User: The target is the FlgD/Vpr Ig-like domain-containing protein from a candidate division KSB1 bacterium.

Target sequence: MRYQISEQGIVSLKIYNLLGQEVKLLLEKKQAPGVYSLKWNGMNNLGLSVPSGVYFLSIEVKNDKGVVFSQIKKMTLLR

Starting nanobody, numbered sequentially: QVQLQESGGGLVMTGGSLRLSCAVSGRTSDVDIVAWFRQAPGKEREFVSGMVWVIGKTYSADSVKDRFTISRDKTKNTVYLQMNSLKPEDTAVYYCAAGRIDESAIIYLPSSYDYWGQGTQVTVSS

A model of the two together, with the target as the first chain:
């Protein structure tokens, strides 16, 4: 998964299932502007595999002024 | 084709509440995201609150996040905006918008939305 950061801030990457439940927190840390790549191995926060299907990646960037960027990506997990 | 019909606007005193409704009809399988935008006279249309329809994840502008709540009723294909503690600066025409996520979407950008309602006026008097 590729994502782009235009402003420095705390970046949160979260995976949600079709019920709106958080499946995985992939990343939550400060990042500088740039293009980044991260892979999701299809496992939840407990390290257990999740079913094939549609998932949503939420990308949020936050600085001292609040949320300055928010994006949602639709993904399909194939097993 | 998706159609959006807003209702619930009107005149309210500062500190009051209103609930806006947006009925979604037509090809609802093309609706992945839904949002409320508003436009005050002389200003650009701005994001208020939005939702990823299927999963129910919500987003709100910082200026309203403590006062406005977006919600949905999937059985009625209707999106709501509950507006509490209204202020004169909330006065605007409120638009419902809907769009599809092909690969990704930026929820707060109007360009992410393909379908728009005609708007409903909200006026907050002091």
């Amino acid at each position: 998964m590729r994502y782009q950061i235009s402003e420095q801030g705390i970046v949160s990457l979260k995976i949600y299932n079709l019920l709106g439940q958080e499946v995985k927190l992939l990343l939550e840390k400060k990042q500088a502007p740039g293009v980044y790549s991260l892979k999701w191995n299809g496992m939840n926060n407990l390290g257990l595999s999740v079913p094939s299907g549609v998932y949503f990646l939420s990308i949020e960037v936050k600085n001292d002024k609040g949320v300055v960027f928010s994006q949602i990506k639709k993904m399909t997990l194939l097993r | 084709q998706v159609q959006l019909q807003e209702s619930g606007g009107g005149l309210v005193m500062t500190g009051g509440s209103l609930r806006l409704s947006c009925a979604v009809s037509g090809r609802t399988s093309d609706v992945d995201i839904v949002a409320w935008f508003r436009q005050a006279p002389g200003k650009e249309r701005e994001f208020v609150s939005g939702m990823v329809w299927v999963i129910g994840k919500t987003y709100s502008a910082d200026s309203v996040k403590d006062r406005f709540t977006i919600s949905r009723d999937k059985t009625k294909n209707t999106v709501y905006l509950q507006m509490n503690s209204l202020k004169p600066e909330d006065t605007a025409v409120y638009y419902c918008a809907a769009g599809r996520i092909d690969e990704s979407a930026i929820i707060y950008l109007p360009s992410s939305y393909d379908y728009w309602g005609q708007g409903t006026q909200v006026t907050v008097s002091s």

Advisor: Every structure and binding outcome here is a computational estimate, and none has been measured.

User: Is the binder substitution I101Y worth pursuing?

Advisor: Not for binding, which is predicted to stay about the same. In CDR3, tyrosine rests against target I72 and K74 just as isoleucine does. Small gains elsewhere, including a hydrogen bond from binder Y59 to target S58, may offset lost salt bridges to target K74 and E60. The starting design remains the incumbent.

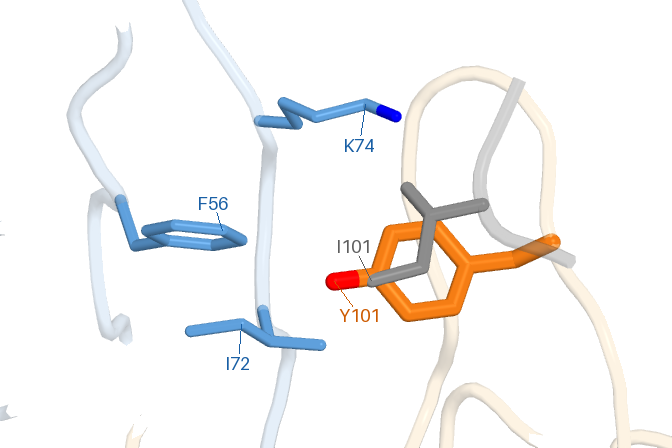
I101Y beside target F56, I72 and K74, with the old side chain gray, the new one orange and target residues blue. Dashes in these pictures mark polar contacts in a single prediction; the text goes by what most predictions agree on, which may be fewer bonds.

User: True or false: compared with the incumbent, I107R changes binding very little.

Advisor: False; predicted binding deteriorates sharply. I107 in CDR3 lies against target I72, whereas the arginine candidate has no reliable bound structure. A long, charged side chain probably suits that hydrophobic neighbor poorly.

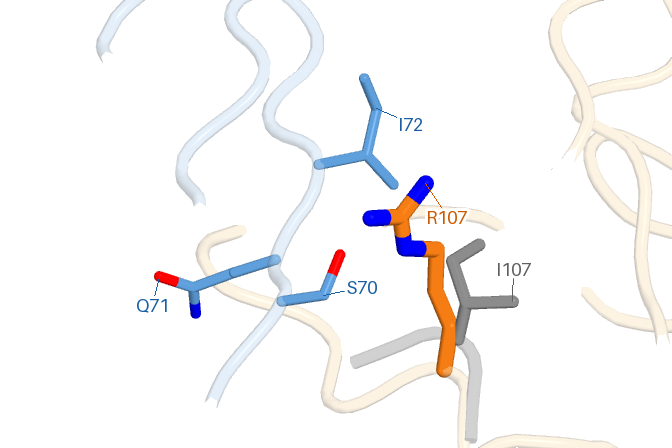
I107R laid onto the incumbent's pose, near target S70, Q71 and I72.

User: What is the expected affinity change for V54I, I55R and Y108F together?

Advisor: A large decrease, with no trustworthy pose. In the incumbent's CDR2, V54 touches target L18, and I55 nestles among target Y16, L18, G20 and F56. Y108 in CDR3 meets target F69 and S70. Putting charge on the nonpolar patch under I55 is a plausible cause, but the substitutions are not separated.

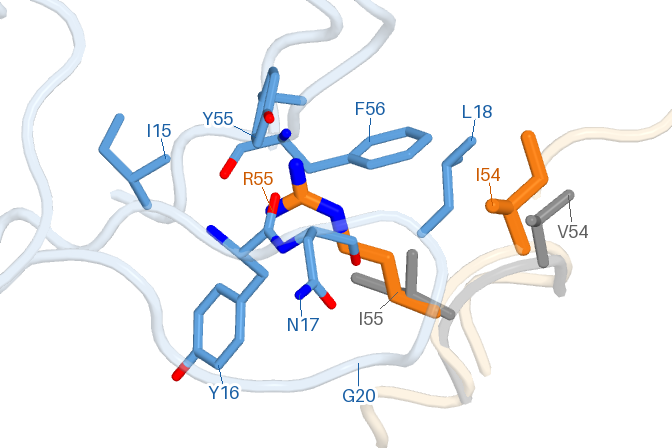
I55R and V54I laid onto the incumbent's pose, near target Y16, L18, G20 and F56.

User: Is the candidate with Y59F, S104N and I107K worth pursuing?

Advisor: No, it is predicted to bind far worse, and its placement is uncertain. Binder Y59 originally contacts target S70, while S104 hydrogen-bonds to target Q71 and touches K73. Lysine at 107 repeats the positive charge near target I72, though the lost hydroxyl at 59 or added bulk at 104 could also matter.

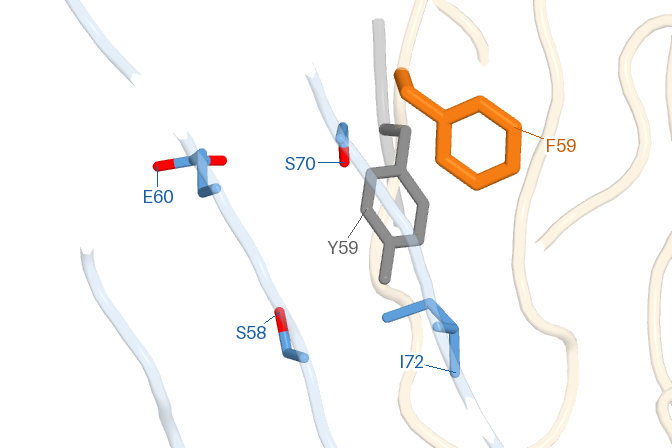
Y59F with target S58, E60, S70 and I72.

User: True or false: I55A makes little difference to binding.

Advisor: False; modelled binding weakens, and no dependable pose emerges. Alanine's methyl group probably cannot cover the surface that isoleucine buries on target Y16, L18, G20 and F56.

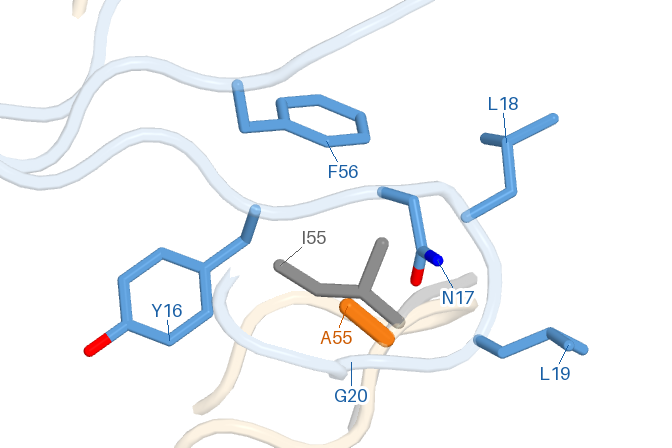
I55A with target Y16, L18, G20 and F56.

User: How is affinity expected to change with I55R, K57P and Y59W?

Advisor: It decreases, and the complex cannot be modelled with confidence. Besides replacing I55, this candidate removes K57, which lies along target Y16 and S58 and forms a salt bridge with E60. Proline may also distort the binder's backbone, and tryptophan may crowd target S70. Any of these could contribute.

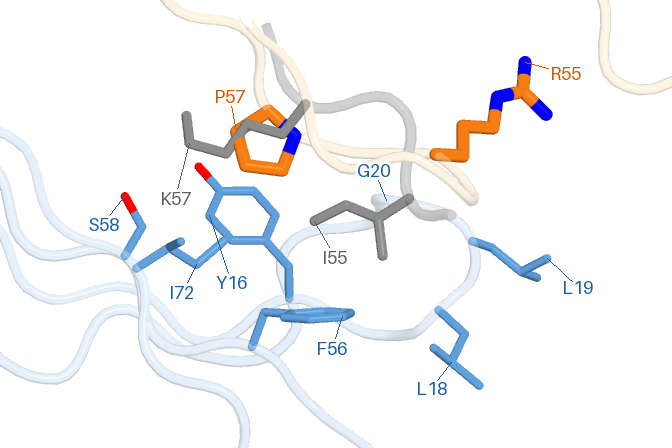
I55R and K57P with target Y16, L18, F56 and S58.

User: Are V52L, I55Y and Y59T worth pursuing as a set?

Advisor: No, predicted binding is much weaker, with no convincing pose. V52 in CDR2 normally leans on target I72. Leucine changes the branching there, tyrosine brings a large ring to the patch around target L18, and threonine may fall short of target S70. Their individual effects are unresolved.

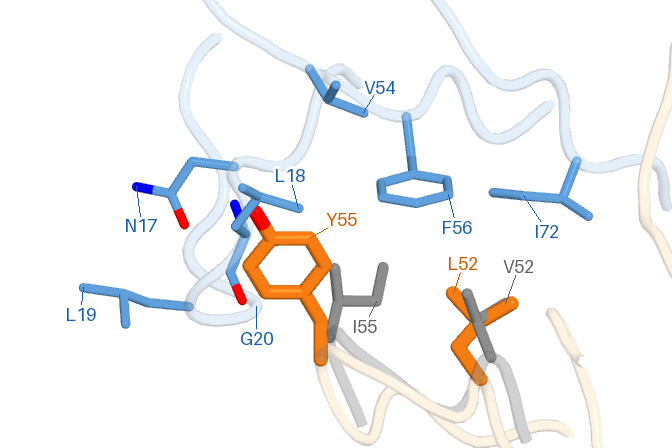
I55Y and V52L laid onto the incumbent's pose, near target L18, F56 and I72.

User: True or false: Y108T leaves binding much as it is.

Advisor: True, according to the prediction. Tyrosine's contact with target F69 disappears, and threonine only grazes S70. Meanwhile, binder I107 gains a backbone hydrogen bond with target S70 and binder D62 reaches target G66, which may compensate. The incumbent stays.

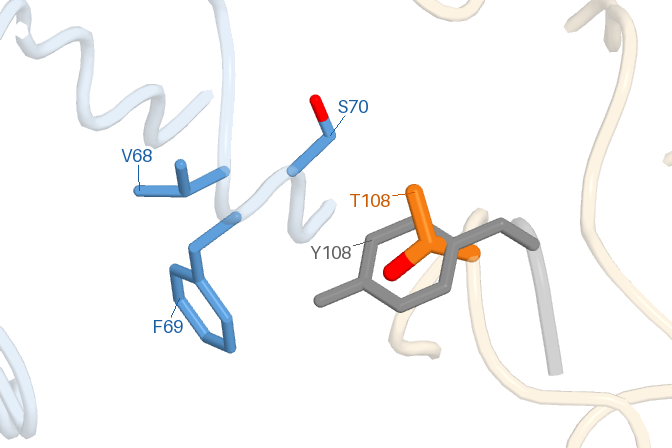
Y108T with target V68, F69 and S70.

User: What affinity change is expected from K57F?

Advisor: None to speak of. Phenylalanine makes no lasting target contact, giving up lysine's salt bridge with target E60 and its packing on Y16 and S58. Binder Y59 picks up target V67, but the S104 hydrogen bond and some Y108 packing are lost. The salt bridge appears dispensable, and the starting design is still the incumbent.

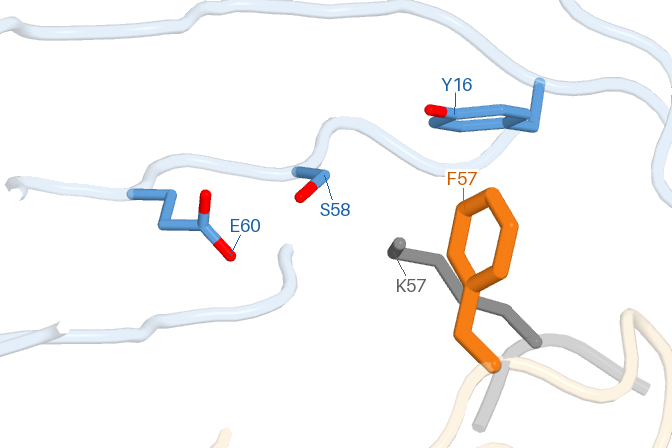
K57F with target Y16, S58 and E60.

User: Is the candidate combining V34M, E103D and Y108F worth pursuing?

Advisor: Yes, it is predicted to bind better and becomes the incumbent. Position 34 in CDR1 has no steady target contact either way, and D103 keeps the backbone hydrogen bond with target K74. F108 extends tyrosine's packing on target F69 and S70 to V67 and V68, perhaps because a ring without a hydroxyl suits those nonpolar neighbors. Binder V54 also gains target F56, and D62 reaches target G66 and V67. No single substitution can claim the improvement.

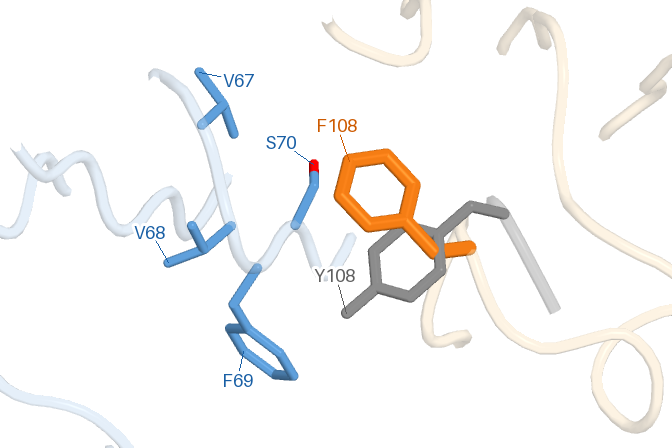
Y108F with target V67, V68, F69 and S70.

User: True or false: K57W, I101D and A105N together barely alter binding.

Advisor: False; computed binding falls steeply, leaving no credible pose. Tryptophan removes the salt bridge to target E60, and aspartate puts charge where I101 covers target I72 and K74. A105 pairs its backbone with target I72, an arrangement that a larger side chain might disturb. The blame cannot be apportioned.

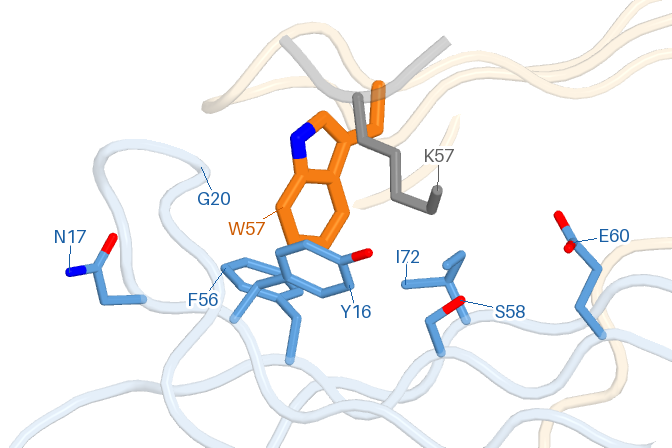
K57W with target Y16, F56, S58 and E60.

User: What is the expected effect of I55S on affinity?

Advisor: A large decrease. The incumbent's I55 sits against target L18 and F56, while the serine candidate has no reliable pose. Together with alanine, this suggests that the site needs hydrophobic bulk, which a small polar residue cannot supply.

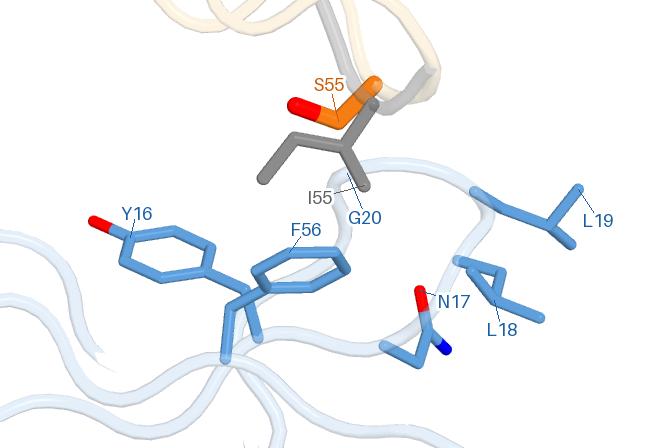
I55S laid onto the incumbent's pose, near target Y16, L18, G20 and F56.

User: Is I106E worth pursuing for binding?

Advisor: Yes, predicted binding improves, making this the incumbent. In CDR3, glutamate lies against target F69 and Q71 as isoleucine does, and binder K57 regains contact with target S58. Its methylene groups may preserve the packing while its charge faces water. No new salt bridge appears, and the contacts do not clearly explain the gain.

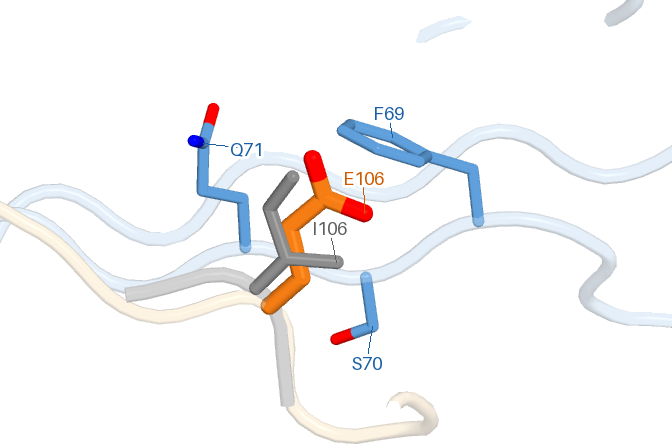
I106E with target F69, S70 and Q71.

User: True or false: F108N has little effect on binding.

Advisor: False; the model predicts weaker binding. Phenylalanine spans target V67, V68, F69 and S70, but asparagine merely brushes S70, and binder I107 loses its packing there too. The ring's broad nonpolar contact seems valuable. Threonine's neutral result is measured against tyrosine in an earlier design, so the two findings are compatible.

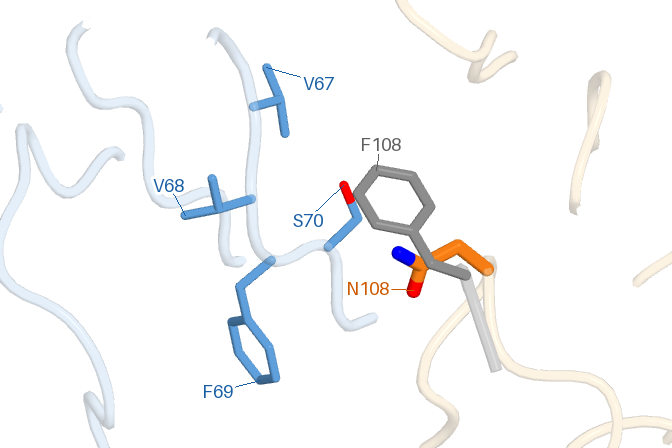
F108N with target V67, V68, F69 and S70.

User: Which way is affinity expected to move with I107E?

Advisor: Down. Glutamate keeps isoleucine's packing and backbone hydrogen bond with target S70, touches I72, and adds hydrogen bonds to S70 and the Q71 backbone. However, binder V52 loses target I72, I55 loses target L18, and S104 loses its hydrogen bond to target Q71. The new bonds may not repay the cost of burying a charge, which would also fit the arginine result.

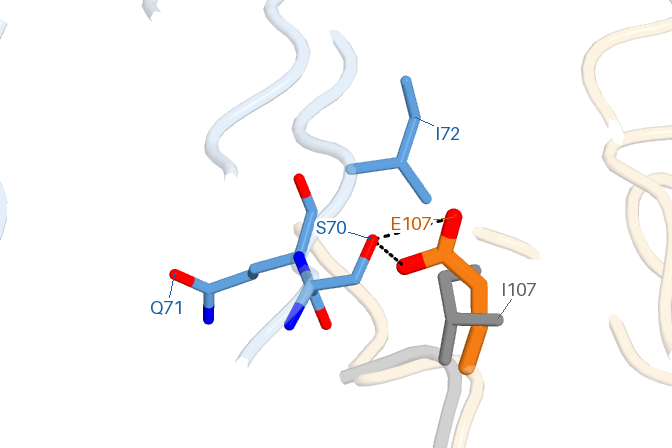
I107E with target S70, Q71 and I72.

User: Is the V52I candidate worth pursuing?

Advisor: Yes, it is predicted to bind better and takes over as the incumbent. Isoleucine keeps valine's branching and its contact with target I72, and the extra carbon may fill the space more snugly. Binder Y59 gains a hydrogen bond to target E60 and packing on E60 and V67. Binder I55 loses target L18 and F56, and K57 loses target Y16, so the benefit may involve a wider shift of CDR2.

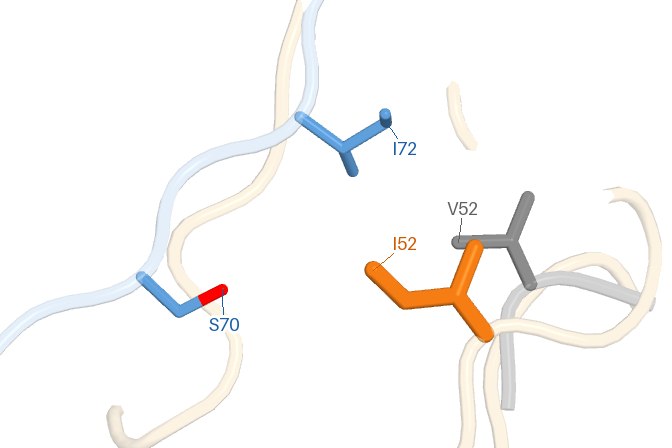
V52I with target S70 and I72.

User: True or false: I52M, D103N and I107Y together change binding very little.

Advisor: False; predicted binding is far poorer, and the pose is unresolved. Flexible methionine replaces the branched residue on target I72, asparagine removes a charge beside target K74, and tyrosine adds bulk where I107 pairs with target S70. Crowding at that strand is plausible, but no substitution is isolated.

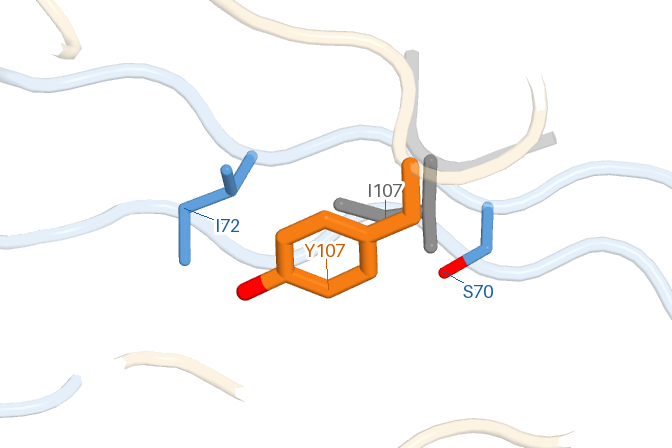
I107Y with target S70 and I72.

User: What is the expected affinity change for W53L?

Advisor: An increase, so it becomes the incumbent. Neither tryptophan nor leucine at this CDR2 position touches the target consistently, although binder I101 gains contact with target F56. A smaller residue may let the loops settle differently, but the contacts alone do not establish why it helps.

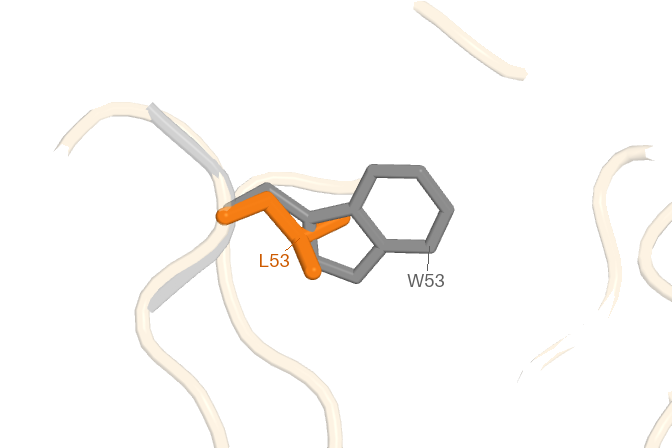
W53L, with no target residue close enough to be drawn.

User: Which design comes out best overall?

Advisor: The W53L candidate, which also carries V34M, V52I, E103D, I106E and Y108F. It is predicted to bind far better than the starting nanobody, with a confidently modelled interface.

Final sequence: QVQLQESGGGLVMTGGSLRLSCAVSGRTSDVDIMAWFRQAPGKEREFVSGMILVIGKTYSADSVKDRFTISRDKTKNTVYLQMNSLKPEDTAVYYCAAGRIDDSAEIFLPSSYDYWGQGTQVTVSS

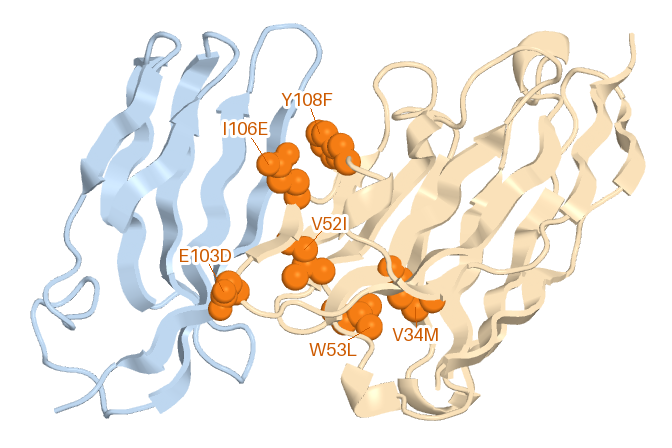
The whole final complex, with the target pale blue, the binder pale orange and side chains that differ from the start as orange spheres.

User: What does this target want from a binder?

Advisor: The predictions favor a CDR3 that runs along the target strand from V68 to K74, with binder D103, A105 and I107 forming backbone hydrogen bonds to target K74, I72 and S70. They favor isoleucine at 107 and phenylalanine at 108, whose ring covers target V67, V68 and F69. Position 106 does well with glutamate, and 101 accepts isoleucine or tyrosine over target I72.

In CDR2, they favor branched hydrophobic side chains: I52 on target I72, V54 on target L18 and F56, and I55 on target Y16 and G20. Leucine is preferred to tryptophan at 53, away from direct contact. Binder Y59 hydrogen-bonds to target E60 and S70, while the K57 salt bridge looks optional.

The clearest things to avoid are small residues at 55, charge of either sign at 107, and trading the ring at 108 for asparagine. Extra hydrogen bonds alone do not ensure better predicted binding, especially when hydrophobic packing is lost elsewhere.